Biochemist: This site on ADP-ribosyl cyclase/cyclic ADP-ribose hydrolase from Rosaceae mixes greasy side chains, charged groups and the backbone of a strand. How does a 63-residue minibinder cover the grease without stranding the polar groups?

The target sequence is: MARASAPAVFPWKYHVFLSFRGEDTRRGFTDHLYKQLEARGIKTFRDEPELERGTDINPELLKAIDQSRSAIIVLSTNFASSSWCLRELTHIVRCMEEKKRIFPIFYGVEPSDVRHQRGSFGEAFAEHEVNYQEHMEEVNEWRKSLERVANLAGWNSKDCR

The starting binder is: EEEEVVVVEEEDDDDDVKVVKVKKDKNGKIKKALFVLKFGGFKIYLAGEYEDLKLLVKIILSL

Predicted structure:
């Protein structure tokens, strides 16, 4: 990997990857956001309807994340109830956190509730801990991914206490 | 890593958009922000790089 800079070429297929809970926002906020992004020439990947097929994430979804410059994550009431959404989020964080191209939208939820897994997020994780007892390492990884994304809304000096 | 954080409360934004917090660089230029707005009866927080958030707000509000 060369350290000398070269003229940048846009290497991504998409400017934005939209991560969202379809049950909460597909037919409203996220559809609106998608259409507005596309109308401005911002190439956007919108995830297809969620399909739970065991623990494996769709390879085309992982490819789309890798081909995206940035991600917008619409965090809504039922986001964490979907293990699919949490797996997707964890991959986004792994790919994009260091480049600081993750843009959370806290839609009808408080950043502190996301950060600390309270309210609807707490209820979701209580259920996941029952349903995924044999996979607690992954459940803990989901919690950390939410914390990292929610910390983008808070900074040092205890900003969102 | 030490960065300056300034809490800003502006309530005279005519588009119901408020800048809650900013993070400035050493020259006083706003780098990051936390915005709050209302859309469809829901409170929405947006966090990220200031220039990107200004664009994102315009996109959400269809401006």
């Amino acid at each position: 990997m060369a350290r000398a800079s070269a003229p940048a070429v846009f290497p991504w297929k998409y400017h934005v990857f939209l991560s969202f809970r379809g049950e909460d926002t597909r037919r409203g906020f996220t559809d609106h956001l998608y259409k507005q992004l596309e109308a401005r020439g911002i190439k956007t990947f919108r995830d297809e309807p969620e399909l739970e097929r065991g623990t494996d994430i769709n390879p085309e979804l992982l490819k789309a994340i890798d081909q995206s410059r940035s991600a917008i994550i619409v965090l809504s009431t039922n986001f964490a109830s979907s293990s699919w959404c949490l797996r997707e989020l964890t991959h986004i964080v792994r790919c994009m956190e260091e480049k600081k191209r993750i843009f959370p939208i806290f839609y009808g939820v408080e950043p502190s509730d996301v950060r600390h897994q309270r309210g609807s997020f707490g209820e979701a994780f209580a259920e996941h801990e029952v349903n995924y007892q044999e996979h607690m390492e992954e459940v803990n990884e989901w919690r950390k991914s939410l914390e990292r994304v929610a910390n983008l809304a808070g900074w040092n000096s205890k900003d969102c206490r | 890593e030490e960065e300056e954080v300034v809490v800003v409360e502006e309530e005279d934004d005519d588009d119901d958009v408020k800048v809650v917090k900013v993070k400035k660089d050493k020259n006083g230029k706003i780098k990051k922000a936390l915005f709050v707005l209302k859309f469809g009866g829901f409170k929405i927080y947006l966090a990220g790089e200031y220039e990107d958030l200004k664009l994102l707000v315009k996109i959400i509000l269809s401006l």

Structural biologist: It lays its third strand along the target's strand, with its other strands and a helix covering the flanks. Nothing here has been made or assayed, so all structures and binding effects are predictions.

Biochemist: With the start as the incumbent, what do the binder edits K32I and A47E do?

Structural biologist: K32 sits near the target's like-charged K100, and A47 rests on the target's A153. Computed binding falls sharply. No reliable pose emerges; a carboxylate may suit this largely nonpolar spot poorly, but the edits can't be separated.

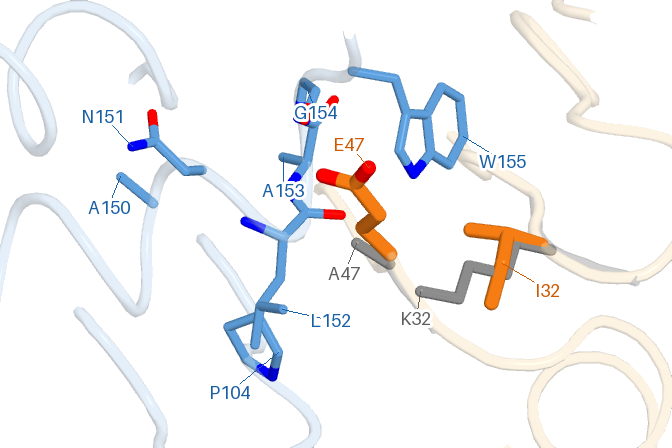
A47E and K32I are overlaid on the earlier pose near target P104, A153 and W155, with old side chains gray, new ones orange and target residues blue. Here and below, any dashes link polar atoms that lie close in one sampled model; the text goes by what most predictions agree on, which may be fewer bonds.

Biochemist: What about F42K with L46W?

Structural biologist: On the third strand, F42 covers target Y107 and G108, and L46 meets target I105. This design is far less likely to bind, by the model. Its placement is uncertain, so I can only suspect the added charge, the bulky indole or both.

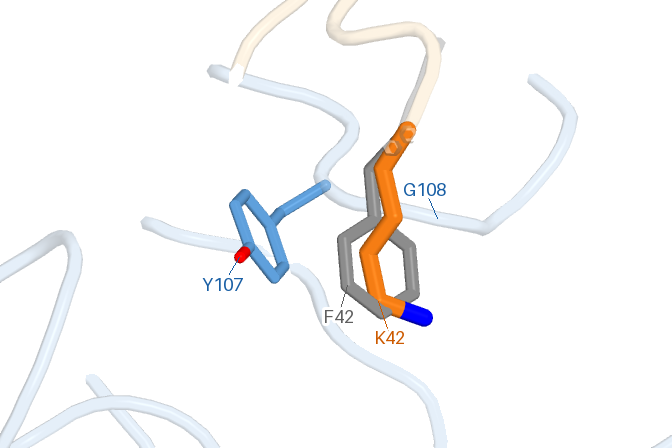
F42K is shown with target Y107 and G108.

Biochemist: And K43L with A47Q?

Structural biologist: K43 makes a backbone hydrogen bond to target G108, while A47 touches target A153. Predicted affinity decreases. L43 keeps that bond, and Q47 reaches target F106, W155 and the A150 backbone. Contacts lost elsewhere, including binder L34 against target A153, may outweigh those gains.

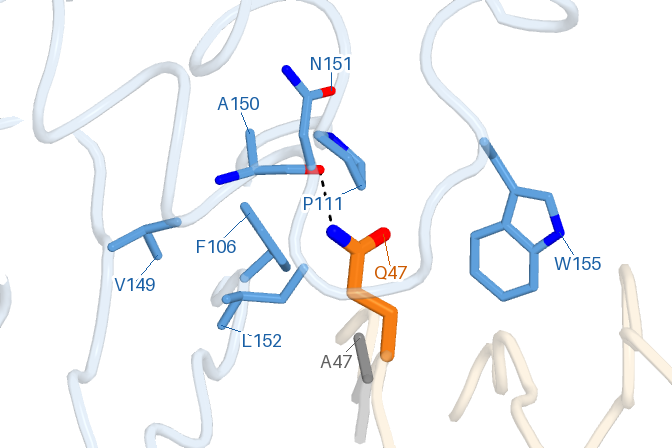
A47Q is shown with target F106, A150 and W155.

Biochemist: How does A33S with L46I fare?

Structural biologist: A33, on the second strand, grazes target W155, and L46 lies against target I105. The pair is predicted to impair binding. I46 still meets I105, but S33 has no lasting contact, and binder F39 leaves target F29 and H32. The second strand may have shifted.

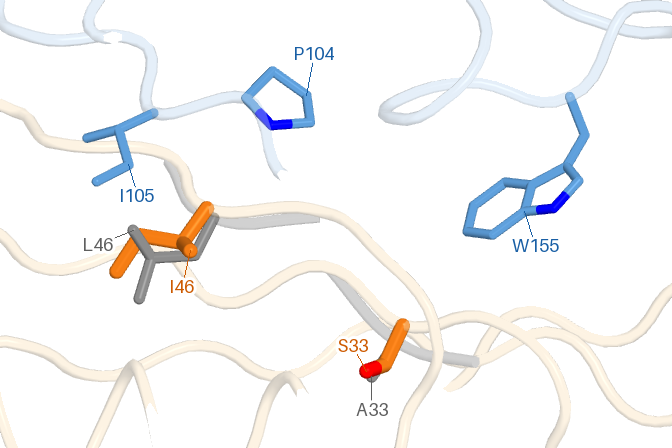
L46I and A33S are shown with target P104, I105 and W155.

Biochemist: Suppose we take K23E and L63H?

Structural biologist: K23, on the first strand, leans on target W155, and the terminal L63 bonds to target R40 through backbone. Computed binding is essentially unchanged. Both replacements only brush the target, but binder S62 picks up a hydrogen bond to R40, perhaps compensating.

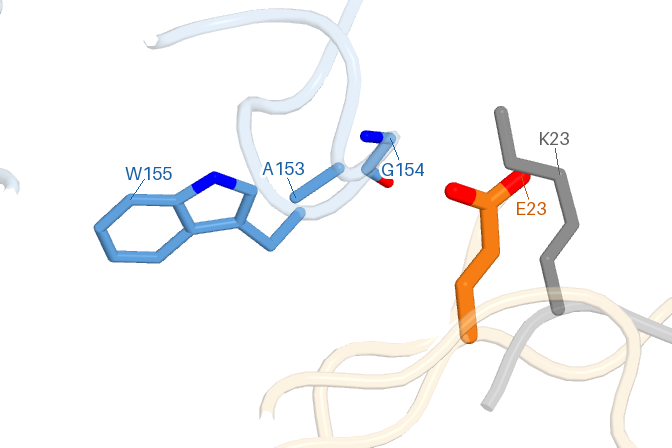
K23E is shown with target A153, G154 and W155.

Biochemist: What happens with K32V and I59L?

Structural biologist: K32 is near target K100, and the helix residue I59 contacts target Q36, L37 and R40. Predicted affinity holds level. L59 keeps those partners, and V32 skims target L152 and A153. Removing the like charge is apparently not enough in this pairing.

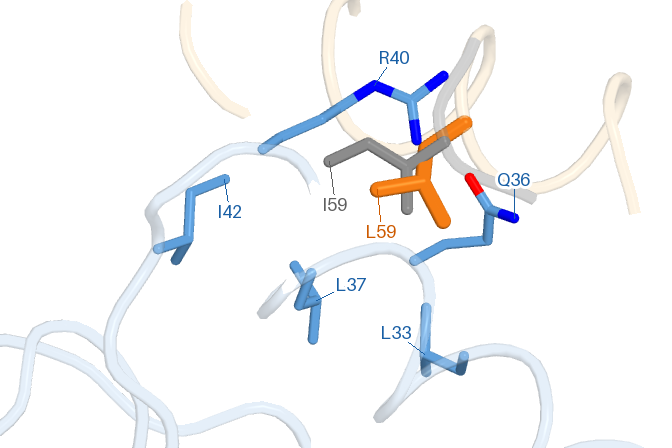
I59L is shown with target Q36, L37 and R40.

Biochemist: And K21D with L34K?

Structural biologist: K21 lies against target W155 and D159, and L34 against target A153 and W155. Computed binding drops steeply. D21 loses contact, and K34 retains only W155. Aspartate is short and could be repelled by D159, while lysine brings charge to a nonpolar patch.

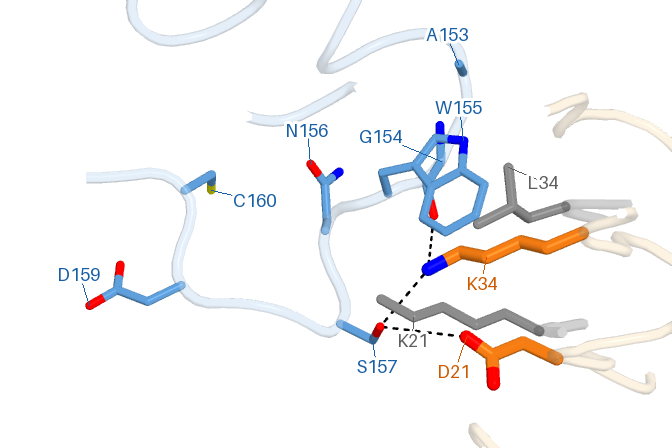
L34K and K21D are shown with target A153, W155 and D159.

Biochemist: What comes of I44N with I60L?

Structural biologist: I44 touches target F29 and Y107; I60 also meets F29 and makes a backbone bond to target H32. The model makes this design much less likely to bind. It finds no dependable pose. I suspect the polar asparagine between aromatic rings, though I60L may contribute.

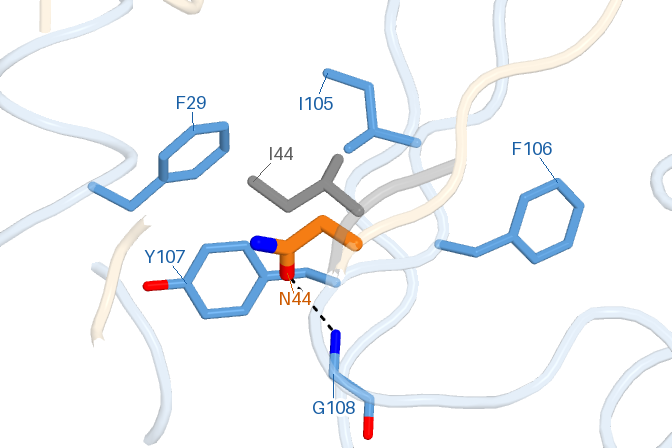
I44N is shown with target F29 and Y107.

Biochemist: How about K32M with F42I?

Structural biologist: K32 neighbours target K100, and F42 spans target Y107 and G108. Predicted affinity increases, and this design becomes the incumbent. M32 reaches target W155, binder I42 keeps Y107, and binder D52 gains a salt bridge to target R69. Methionine plausibly offers nonpolar reach without the charge, and isoleucine suits a strand, but neither edit earns sole credit.

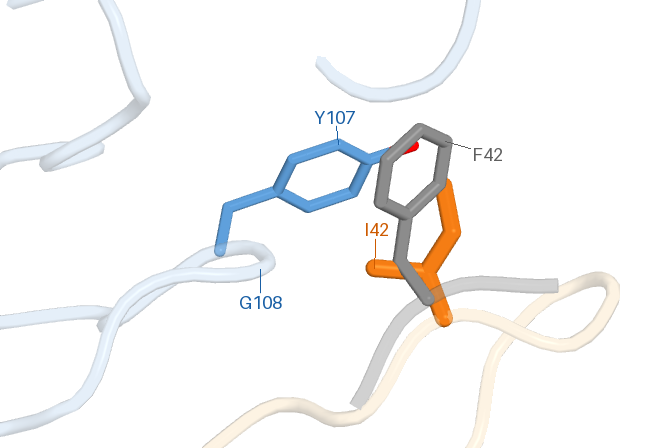
F42I is shown with target Y107 and G108.

Biochemist: On that incumbent, what do L34Y and L56V do?

Structural biologist: L34 now rests on target A153, and L56, in the helix, on target I72. They are predicted to impair binding severely. Y34 adds target W155, but the shorter V56 hardly reaches I72, and binder A47 loses its backbone bond to target P104. The strand pairing may be loosening.

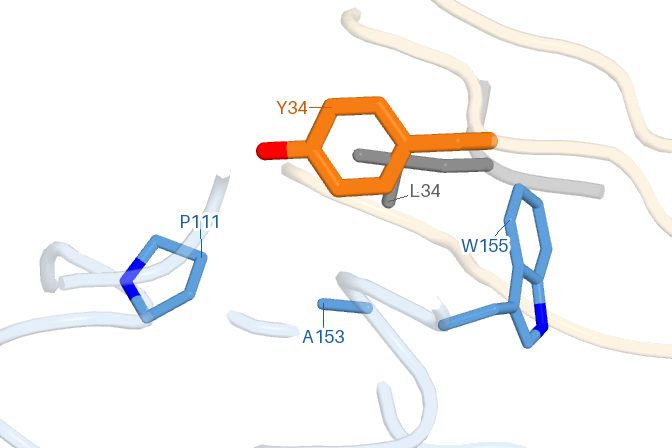
L34Y is shown with target P111, A153 and W155.

Biochemist: And A47K with G48R?

Structural biologist: Besides bonding to target P104, A47 nestles against it, L152 and A153; G48 grazes target I102 and F103. Computed binding goes down. R48 bonds to the backbone of target K100 and I102, and K47 to that of A150. However, K47 loses the P104 bond and approaches target R115, so repulsion may contribute.

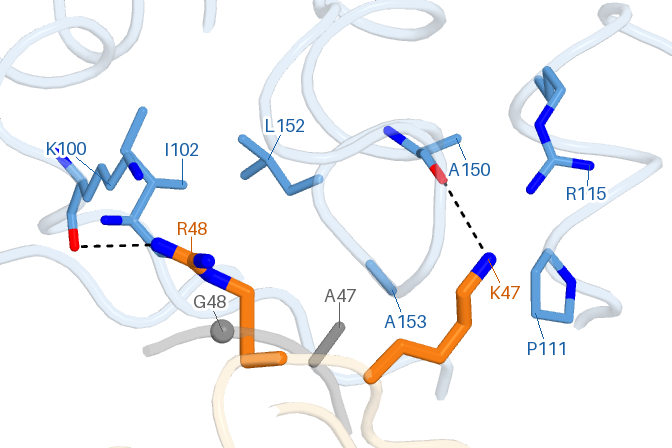
A47K and G48R are shown with target K100, I102, R115 and A150.

Biochemist: What about K23Q with L56Q?

Structural biologist: K23 touches target W155, and L56 target I72. Predicted affinity decreases greatly. Q23 has no steady partner, Q56 meets target F103 instead of I72, and the P104 backbone bond disappears. Since an earlier design tolerates an edit at 23, I suspect the polar amide at 56.

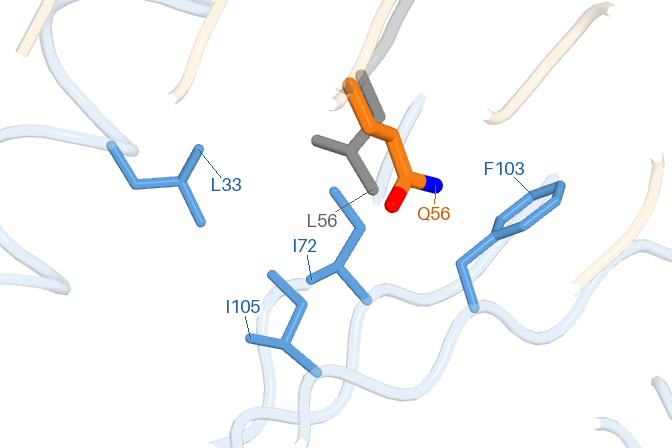
L56Q is shown with target I72, F103 and I105.

Biochemist: And A33L with L56F?

Structural biologist: A33 brushes target W155, while L56 sits on target I72. Binding becomes far less likely, by the model. L33 finds no partner; F56 contacts target I72 and F103, yet the P104 bond is lost. Position 56 may need leucine's shape as well as its greasiness, although A33L clouds that inference.

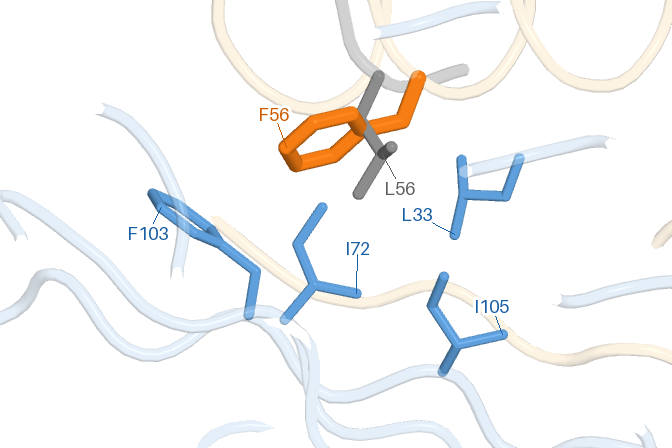
L56F is shown with target I72, F103 and I105.

Biochemist: What do D52W and L63Q give?

Structural biologist: D52 pairs with target R69 and touches F103; L63 lies across target F29, H32, L33 and Q36. Computed binding stays about the same. W52 contacts the target's V16, I42 and F103, while Q63 merely skims Q36. The new packing may offset the lost salt bridge and terminal contacts.

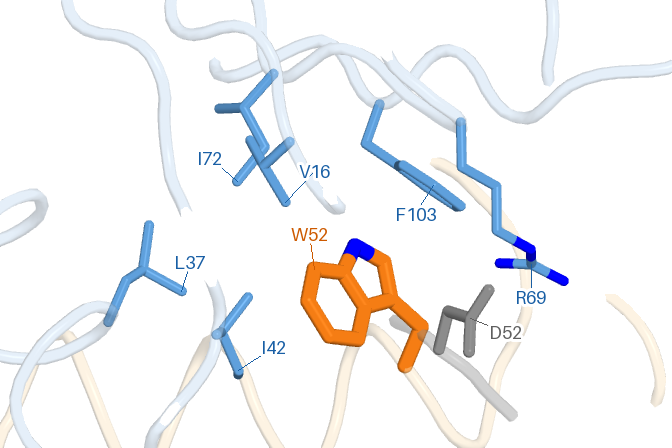
D52W is shown with target V16, I42, R69 and F103.

Biochemist: How does V19L with A47M fare?

Structural biologist: V19 has no regular target contact, and A47 sits by target P104, L152 and A153. This pair is predicted to improve binding, making it the incumbent. L19 stays off the interface. M47 preserves the P104 backbone bond and packs against target P104, F106, A150, L152 and W155. A flexible, nonpolar chain filling that pocket is the likely reason, though it isn't tried alone.

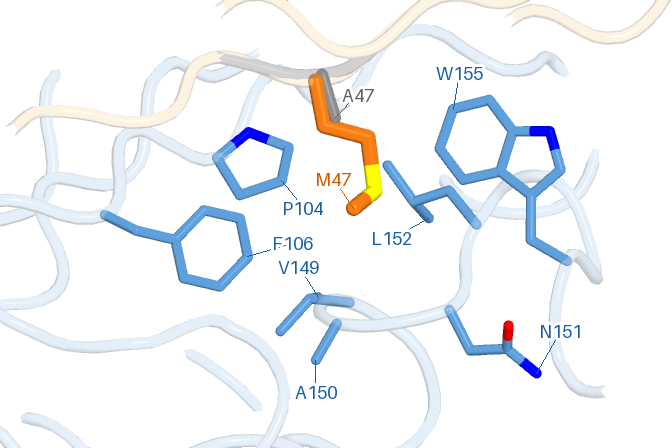
A47M is shown with target P104, F106, A150, L152 and W155.

Biochemist: From there, what about K43P with L46I?

Structural biologist: K43 bonds through backbone to target G108, and L46 contacts target I105. Predicted affinity barely moves. Both interactions survive, with proline presumably accepting the hydrogen bond through its carbonyl. The incumbent stays.

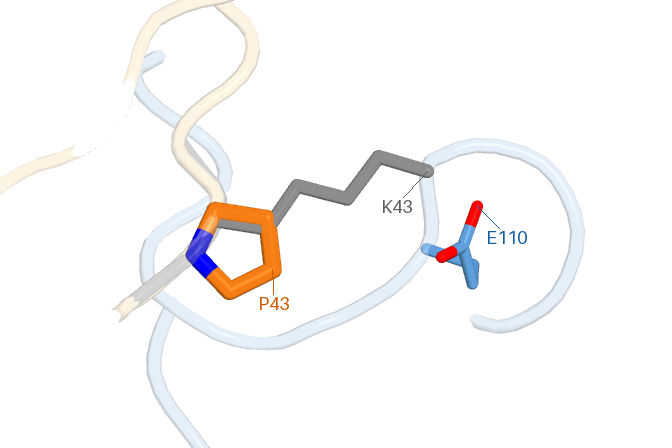
K43P is shown with target E110.

Biochemist: And D13E with L46I?

Structural biologist: D13 is in a loop without steady target contact, and L46 meets target I105. The design is about as likely to bind as the incumbent, by the model. E13 stays clear and I46 keeps I105. Isoleucine seems acceptable here, casting some suspicion on A33S in the earlier pairing, though the background differs.

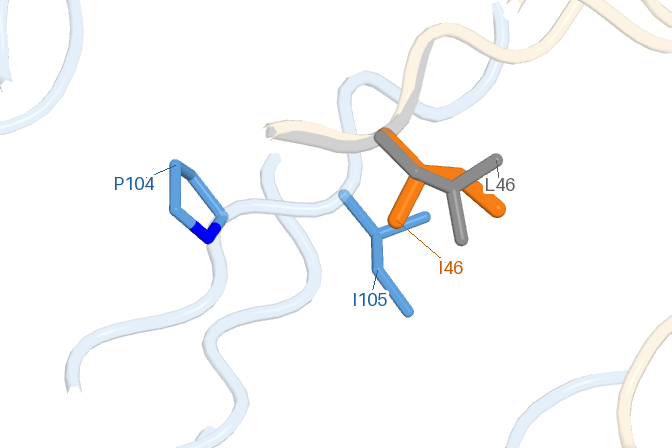
L46I is shown with target P104 and I105.

Biochemist: Which design is best overall?

Structural biologist: The one carrying V19L, K32M, F42I and A47M. Its predicted binding exceeds the start's, and its modelled interface is confident.

Its sequence is: EEEEVVVVEEEDDDDDVKLVKVKKDKNGKIKMALFVLKFGGIKIYLMGEYEDLKLLVKIILSL

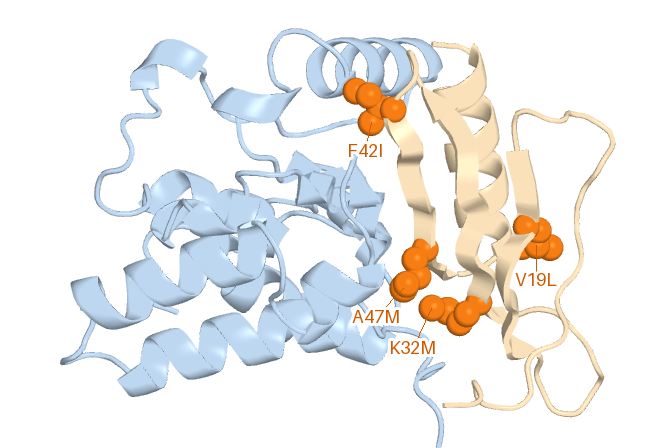
The final complex shows the target in pale blue and the binder in pale orange, with side chains that differ from the start as orange spheres.

Biochemist: So what does this target want from a binder?

Structural biologist: The predictions favor a strand whose positions 43, 45 and 47 pair through backbone with target G108, F106 and P104. Around it they favor nonpolar side chains: binder I42 and I44 against target Y107, I44 and I60 against target F29, leucine or isoleucine at 46 against target I105, and binder Y45 across target F106 and P111, hydrogen bonding to E110. Methionine suits 47, in the pocket by target F106 and W155, and also 32, beside target L152 and A153. Leucine is favored at 34 and 56, and lysine at 21.

Binder positions 13, 43, 52 and 63 look more permissive. The predictions argue against polar or charged side chains at 44 and 47, charge at 34 and 42, tryptophan at 46, and replacing L56, with the caution that each of those edits comes with a partner. Extra contacts seem to be worth little when the strand pairing gives way.